Reading a nanobody interface through its side chains

The target was a stress-response A/B barrel domain-containing protein with this sequence: MRSLLRNICVVAVSGVVFTSGWLVGQQRAATQRTVVHAVAWTAKNDATPEGLEDFRRATETLVDTMPGLRRAWVGKLRQPLVVGDLRRDYGLILEFENLPTREAYSSHPNRVPWAAVWEKVRIPGSTNFDVLGE

The binder was a nanobody (VHH), which started as: QVQLQESGGGLVQPGGSLRLSCAASGFTFKDNFMYWVRQAPEKGLEWVSTIAPDGSGTYYKESVKGRFTVSRDNAKNTLYLQMNSLKPEDAAQYYCATFILSSSGRFRYYRGQGTQVTVSS

Co-folded model of the target and the binder:
């Protein structure tokens, strides 16, 4: 995705950096918008408070190792999300710098130890969606 | 007690090389993913590299691929980062880190005190 940044922004000498605002602004907006990955999930019936706290902490510290992750947290939903027969009682929120880092997260190896903690407390499956930020 | 102690930082010119070490104790080093992260002044922590427990998988931030090599010696409980072709933008405090799942199932995140890498005079 380097084509638009490389040449359009620097073509005109007298203001490519400063006066091509619309094109530069469009490219910056496309590459700078955050993405919030929202995940509603279900705790196991036998999940312990300690296990849930371990997952909460693992999620908050994921920002140290997950490329592009700005903020992350876990919490109980104020009201369960019910979609058909699915009932989700917890949320996981991940805010990424941009869409490429959000997409890379899905298969990123740095997930492995964090995901292992999650598996100890969840029933498989989730309801999730992405929200484009500012 | 889990301890992570980094060493090997210093002042180097652009294009130079440094080798960082991280001595680990208080946990089963060979069973855990190990990470290098760094922090430049007035910036947040930035992931640099990851290595799998047996050393079979190594992963790098795009900007350091081909220049940095992560490795581990499980007999010495030591993690390494070979940094070649250093650039001014690589200057930072470098930390090793790990996530540990204890035998009781408790999860802990640990990061060392760090070692400073300075590039340029």
């Amino acid at each position: 995705m380097r084509s638009l940044l490389r040449n359009i922004c620097v073509v005109a000498v007298s203001g490519v950096v400063f006066t091509s605002g619309w094109l530069v602004g469009q490219q910056r907006a496309a590459t700078q918008r955050t993405v919030v990955h929202a995940v509603a999930w279900t705790a196991k019936n036998d999940a312990t408070p300690e296990g849930l706290e371990d997952f909460r902490r693992a999620t908050e510290t994921l920002v140290d190792t997950m490329p592009g992750l700005r903020r992350a947290w876990v919490g109980k939903l104020r009201q369960p999300l019910v979609v058909g027969d699915l009932r989700r009682d917890y949320g996981l929120i991940l805010e990424f710098e941009n869409l490429p880092t959000r997409e890379a997260y899905s298969s990123h190896p740095n997930r492995v130890p964090w995901a292992a903690v999650w598996e100890k407390v969840r029933i498989p499956g989730s309801t999730n969606f992405d929200v484009l930020g500012e | 007690q889990v301890q992570l102690q980094e060493s090997g930082g210093g002042l180097v010119q652009p294009g130079g090389s440094l080798r960082l070490s991280c001595a680990a104790s208080g946990f089963t080093f060979k069973d855990n993913f190990m990470y290098w992260v760094r922090q430049a002044p007035e910036k947040g922590l930035e992931w640099v590299s990851t290595i799998a427990p047996d050393g079979s998988g190594t992963y790098y931030k795009e900007s350091v691929k081909g220049r940095f090599t992560v490795s581990r010696d499980n007999a010495k409980n030591t993690l390494y980062l070979q940094m070649n072709s250093l650039k001014p933008e690589d200057a930072a405090q470098y930390y090793c880190a790990t996530f540990i799942l204890s035998s009781s199932g408790r999860f802990r995140y640990y990061r060392g005190q760090g070692t400073q890498v300075t590039v340029s005079s």

All structures and binding effects described here were predicted by computer, and none was measured. Residues are numbered sequentially along each chain, without an antibody numbering scheme.

The site was mostly helical and drew on two stretches of the target, Glu50 to Pro67 and His108 to Lys120. It mixed charged residues, such as Asp54, Arg57 and Asp64, with small polar and nonpolar ones. The nanobody met it with all three binding loops (CDR1, CDR2 and CDR3) and part of its framework. Each design was made from the best one so far, called the template, and compared with it.

Thr50Ser + Tyr109Leu ranked lower than the starting design. In the template, the binder's Thr50 in CDR2 hydrogen-bonded to target Asn110, while its Tyr109 in CDR3 lay against target Thr61 and Asp64 and hydrogen-bonded to the latter. Leucine has no hydroxyl for such a bond, and serine lacks threonine's methyl group. The variant could not be placed reliably on the target, and neither change could be blamed alone.

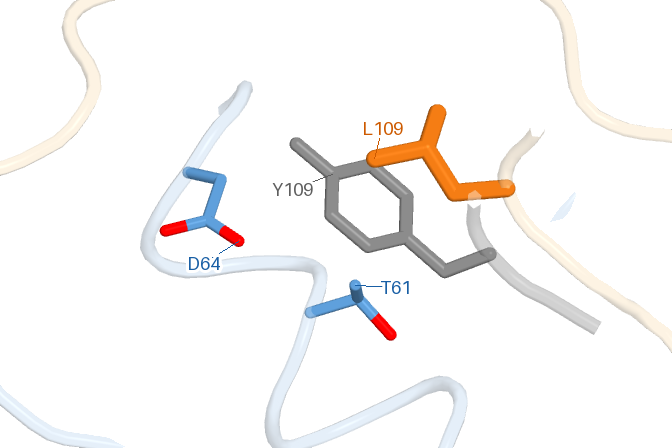
Tyr109Leu beside target Thr61 and Asp64, with the old side chain in gray, the new one in orange and target residues in blue. Throughout, dashed lines are the polar contacts of just the one model drawn; the text follows the consensus of the predictions, so the two can differ.

With Leu101Ile, predicted affinity rose sharply, and this design became the template. Both side chains only grazed target Lys120, so the contacts did not explain the gain. Isoleucine branches closer to the backbone than leucine does, which may have favored a useful shape of CDR3.

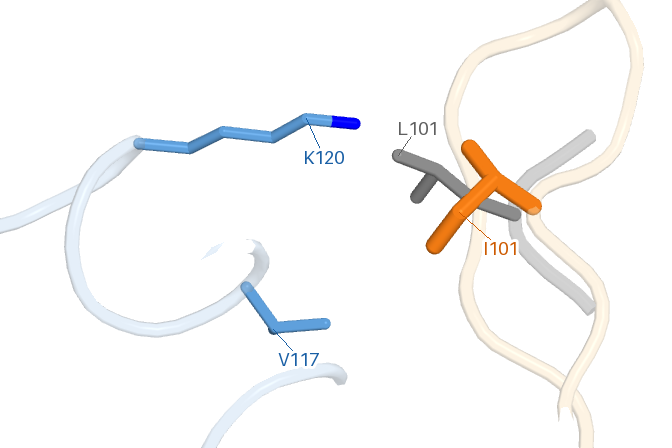
Leu101Ile with target Val117 and Lys120.

Phe99Leu ranked far lower. The binder's phenylalanine, at the start of CDR3, had spanned the two stretches of the site by touching target Thr65 and Pro113. Leucine kept only Pro113. It seemed a poor substitute despite also being hydrophobic, although the lost contact need not have been the cause.

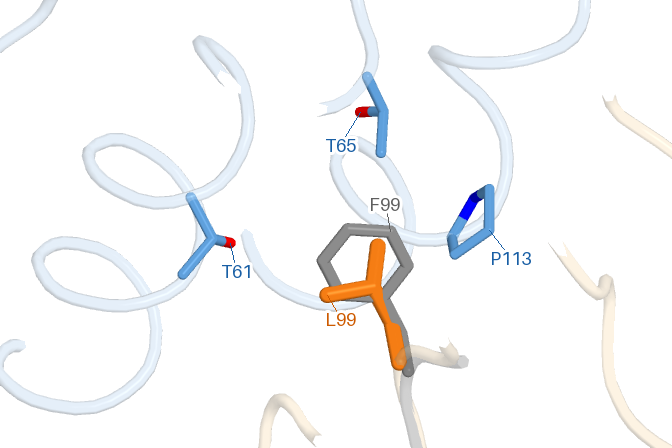
Phe99Leu with target Thr61, Thr65 and Pro113.

Phe107Tyr lowered predicted affinity. With either ring, this CDR3 residue rested against target Asp54, Ala58 and Val117 and made a backbone hydrogen bond to Asp54. The added hydroxyl gained no partner, and the unchanged contacts left the drop unexplained.

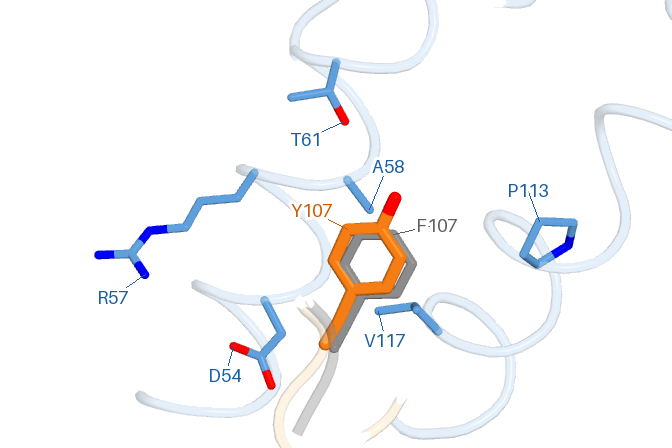
Phe107Tyr near target Asp54, Ala58 and Val117, with the old binder laid onto the new pose.

Phe99Lys sent predicted affinity steeply down. No dependable model of the complex emerged. The change put a flexible, charged side chain where the binder's ring had met target Thr65 and Pro113, and a charge was probably hard to accommodate on that uncharged patch.

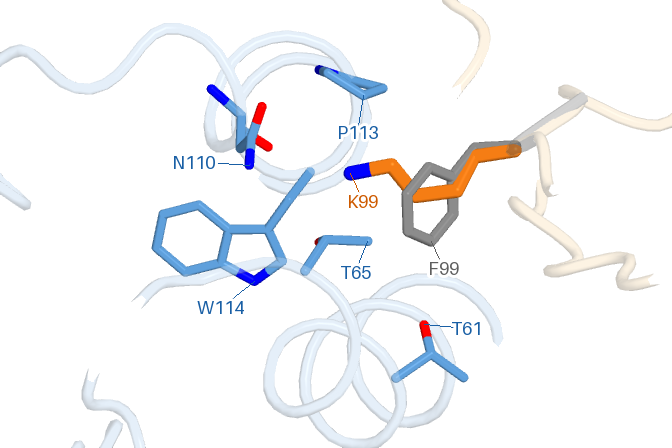
Phe99Lys laid onto the earlier design's pose, near target Thr65, Asn110, Pro113 and Trp114.

Arg108Gly ranked higher and was carried forward. The binder's arginine in CDR3 had stood near target Arg57, bringing two positive charges together, whereas glycine made no lasting contact with the target. Relief of that repulsion was the likely benefit, though glycine's backbone freedom may also have helped. Removing a side chain can improve a design without giving that position anything new to hold.

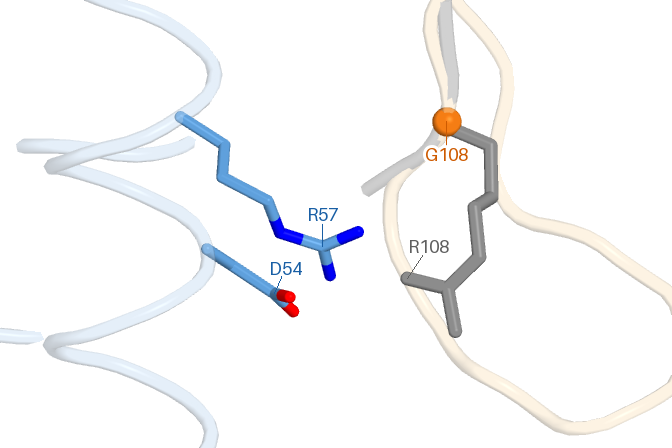
Arg108Gly with target Asp54 and Arg57.

Phe107Tyr, now made on the template containing Gly108, ranked lower. The tyrosine kept the phenylalanine's contacts, added packing and a backbone hydrogen bond with target Arg57, and hydrogen-bonded to target Thr61. These gains did not account for the result, a reminder that a better-connected residue need not make a better design. The template kept Phe107.

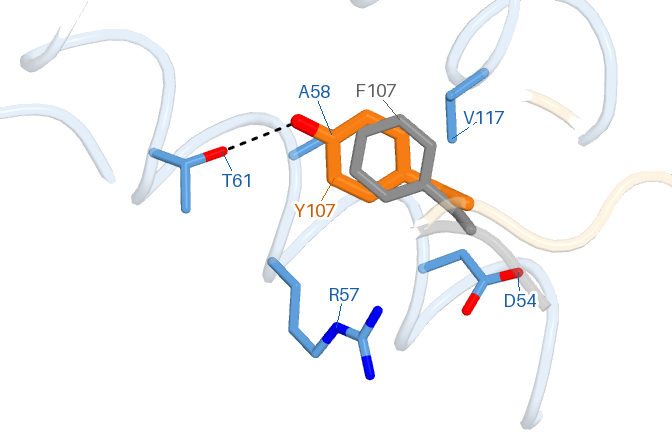
Phe107Tyr among target Asp54, Arg57, Ala58, Thr61 and Val117.

Phe99Pro + Phe107Tyr raised predicted affinity, and both changes entered the template. The binder's Tyr107 made the same contacts as in the previous design, while its Pro99 touched target Pro113 but did not reach Thr65. Other parts of the interface shifted too. Binder Phe33 gained contact with target Pro113, and target Asp64 lost its packing and hydrogen bond with binder Tyr109 as well as its salt bridge with binder Arg111.

Since tyrosine alone had ranked lower on the same template, proline made the difference in this pairing, perhaps by constraining the base of CDR3 in a way leucine and lysine could not. Whether it would have helped without Tyr107 was not tested.

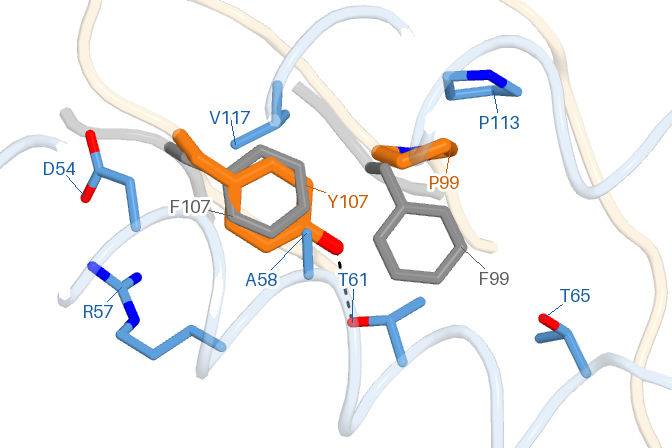
Phe99Pro + Phe107Tyr with target Asp54, Arg57, Thr61, Thr65 and Pro113.

Tyr35Glu + Arg106Lys ranked far below the new template, and its position on the target was uncertain. The binder's Tyr35 in CDR1 had leaned on target Thr65 and Asn110, while its Arg106 in CDR3 lay along target Glu50 and Asp54, forming a salt bridge with Asp54. Glutamate replaced a broad ring with a negative charge, and lysine kept the positive charge but lacked arginine's flat guanidinium group. Either change, or both, could have been costly.

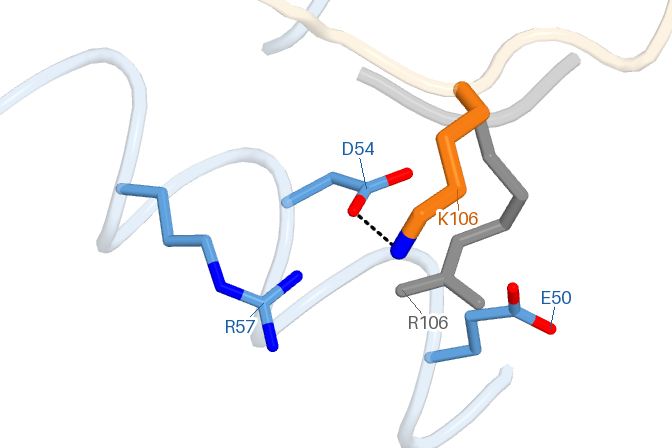
Arg106Lys with target Glu50, Asp54 and Arg57.

Arg106Asn caused a large fall in predicted affinity. The short, neutral asparagine only brushed target Asp54, giving up the salt bridge and the contact with Glu50. This acidic part of the target helix appeared to need a partner with both reach and positive charge.

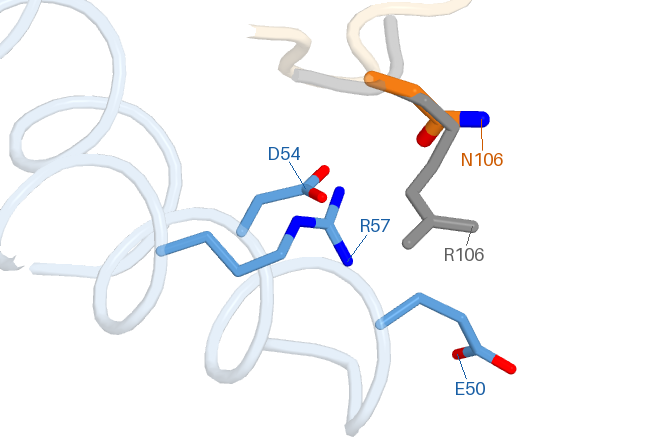
Arg106Asn with target Glu50, Asp54 and Arg57.

Tyr107Arg ranked much lower. The binder's tyrosine had nestled among target Asp54, Arg57, Ala58 and Val117 while bonding to Thr61. The variant gave no trustworthy arrangement to inspect, but arginine plausibly suited the nonpolar Ala58 and Val117 poorly and brought a like charge near Arg57.

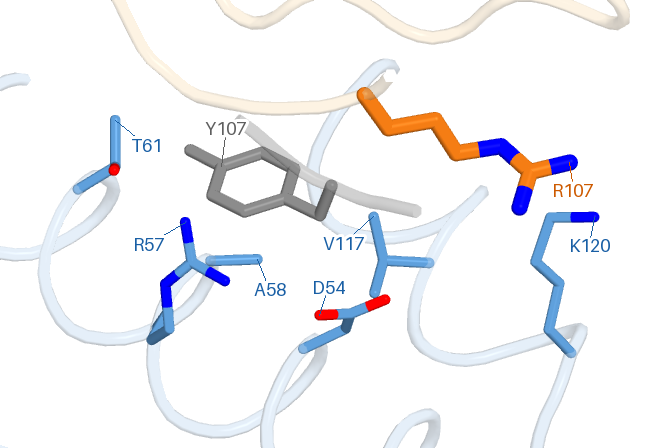
Tyr107Arg laid onto the earlier design's pose, near target Asp54, Arg57, Ala58 and Val117.

With Ile101Glu, predicted affinity fell. In this template, the binder's Ile101 had settled against target Ala116 and Val117, and glutamate exchanged that nonpolar contact for a salt bridge with target Lys120. Charged groups give up favorable interactions with water when they pair, so the bridge may have been worth less than the packing it replaced.

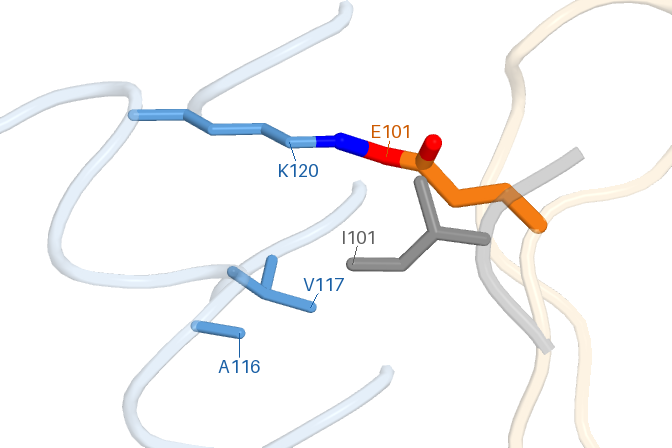
Ile101Glu with target Ala116, Val117 and Lys120.

Tyr35Ala + Gly105Lys ranked far lower. Alanine held none of the tyrosine's contacts with target Thr65 and Asn110, and binder Phe33 lost its contact with target Pro113. In CDR3, Gly105 had skimmed target Asp54 and Lys120, while its replacement skimmed only Lys120. The missing ring was a plausible cause, but a lysine in place of a flexible glycine could also have disturbed the loop, and the two effects were not separated.

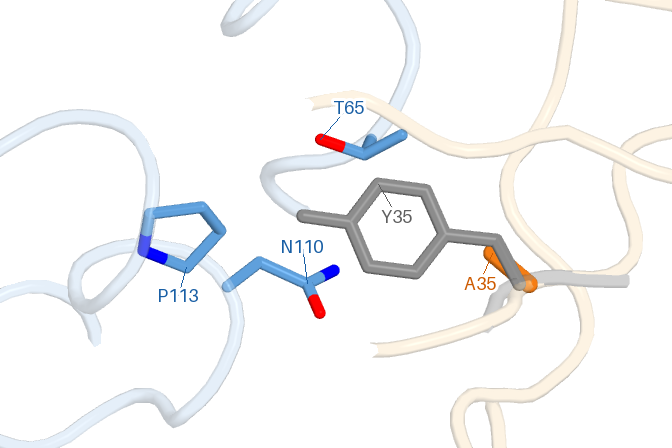
Tyr35Ala with target Thr65, Asn110 and Pro113.

Phe33Met brought predicted affinity down. The phenylalanine in the binder's CDR1 had covered target Val112 and Pro113, whereas methionine touched Pro109 and Pro113. Both side chains are hydrophobic, so the result suggested that a flat, rigid ring fitted this surface better than a flexible chain.

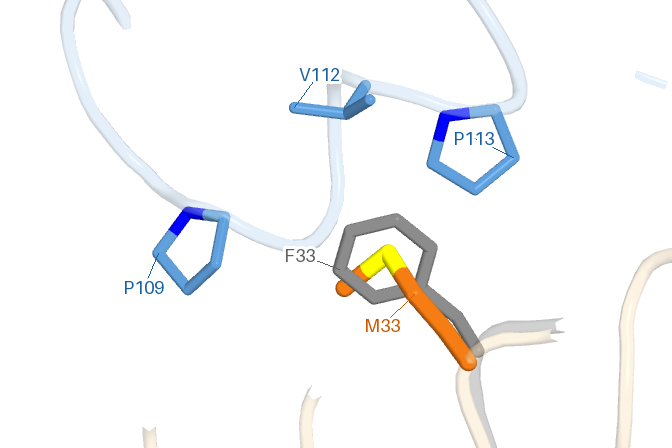
Phe33Met with target Pro109, Val112 and Pro113.

Tyr109Thr ranked far below the template. The binder's tyrosine had pressed against target Thr61, and threonine made a hydrogen bond to that residue instead. The bond apparently could not replace the ring's bulk, which may also have supported CDR3.

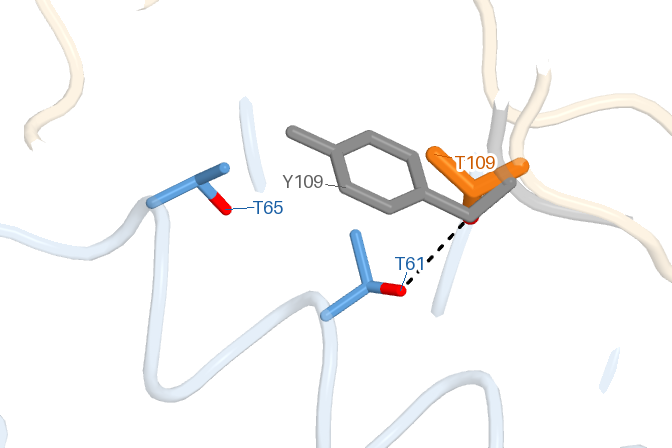
Tyr109Thr with target Thr61 and Thr65.

The best design overall carried Phe99Pro + Leu101Ile + Phe107Tyr + Arg108Gly. It ranked far higher than the start, and its interface was predicted with confidence. Its sequence was: QVQLQESGGGLVQPGGSLRLSCAASGFTFKDNFMYWVRQAPEKGLEWVSTIAPDGSGTYYKESVKGRFTVSRDNAKNTLYLQMNSLKPEDAAQYYCATPIISSSGRYGYYRGQGTQVTVSS

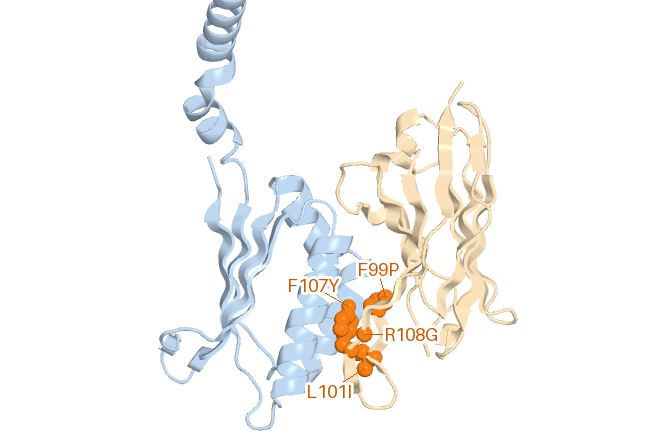
The whole final complex, with the target in pale blue, the binder in pale orange and the side chains that differ from the start as orange spheres.

Taken together, the predictions favored a binder that laid aromatic rings across the target's helices: Phe33 on Val112 and Pro113, Tyr107 by Ala58 and Val117, Tyr109 on Thr61 and probably Tyr35 on Thr65 and Asn110. They also favored binder Arg106 facing the acidic Glu50 and Asp54. The binder's Trp47, Thr50 and Tyr59 completed the interface around target Pro109 and Asn110, though none was changed alone.

Within CDR3, the predictions preferred isoleucine at 101, glycine over arginine at 108 and proline at 99 paired with tyrosine at 107. Without that proline, phenylalanine ranked best among the residues tried at both 99 and 107. The things to avoid were positive charge at binder positions 107 and 108 near target Arg57, charged side chains at 99 or 101, a short neutral residue at 106, and trading nonpolar packing for a hydrogen bond or salt bridge.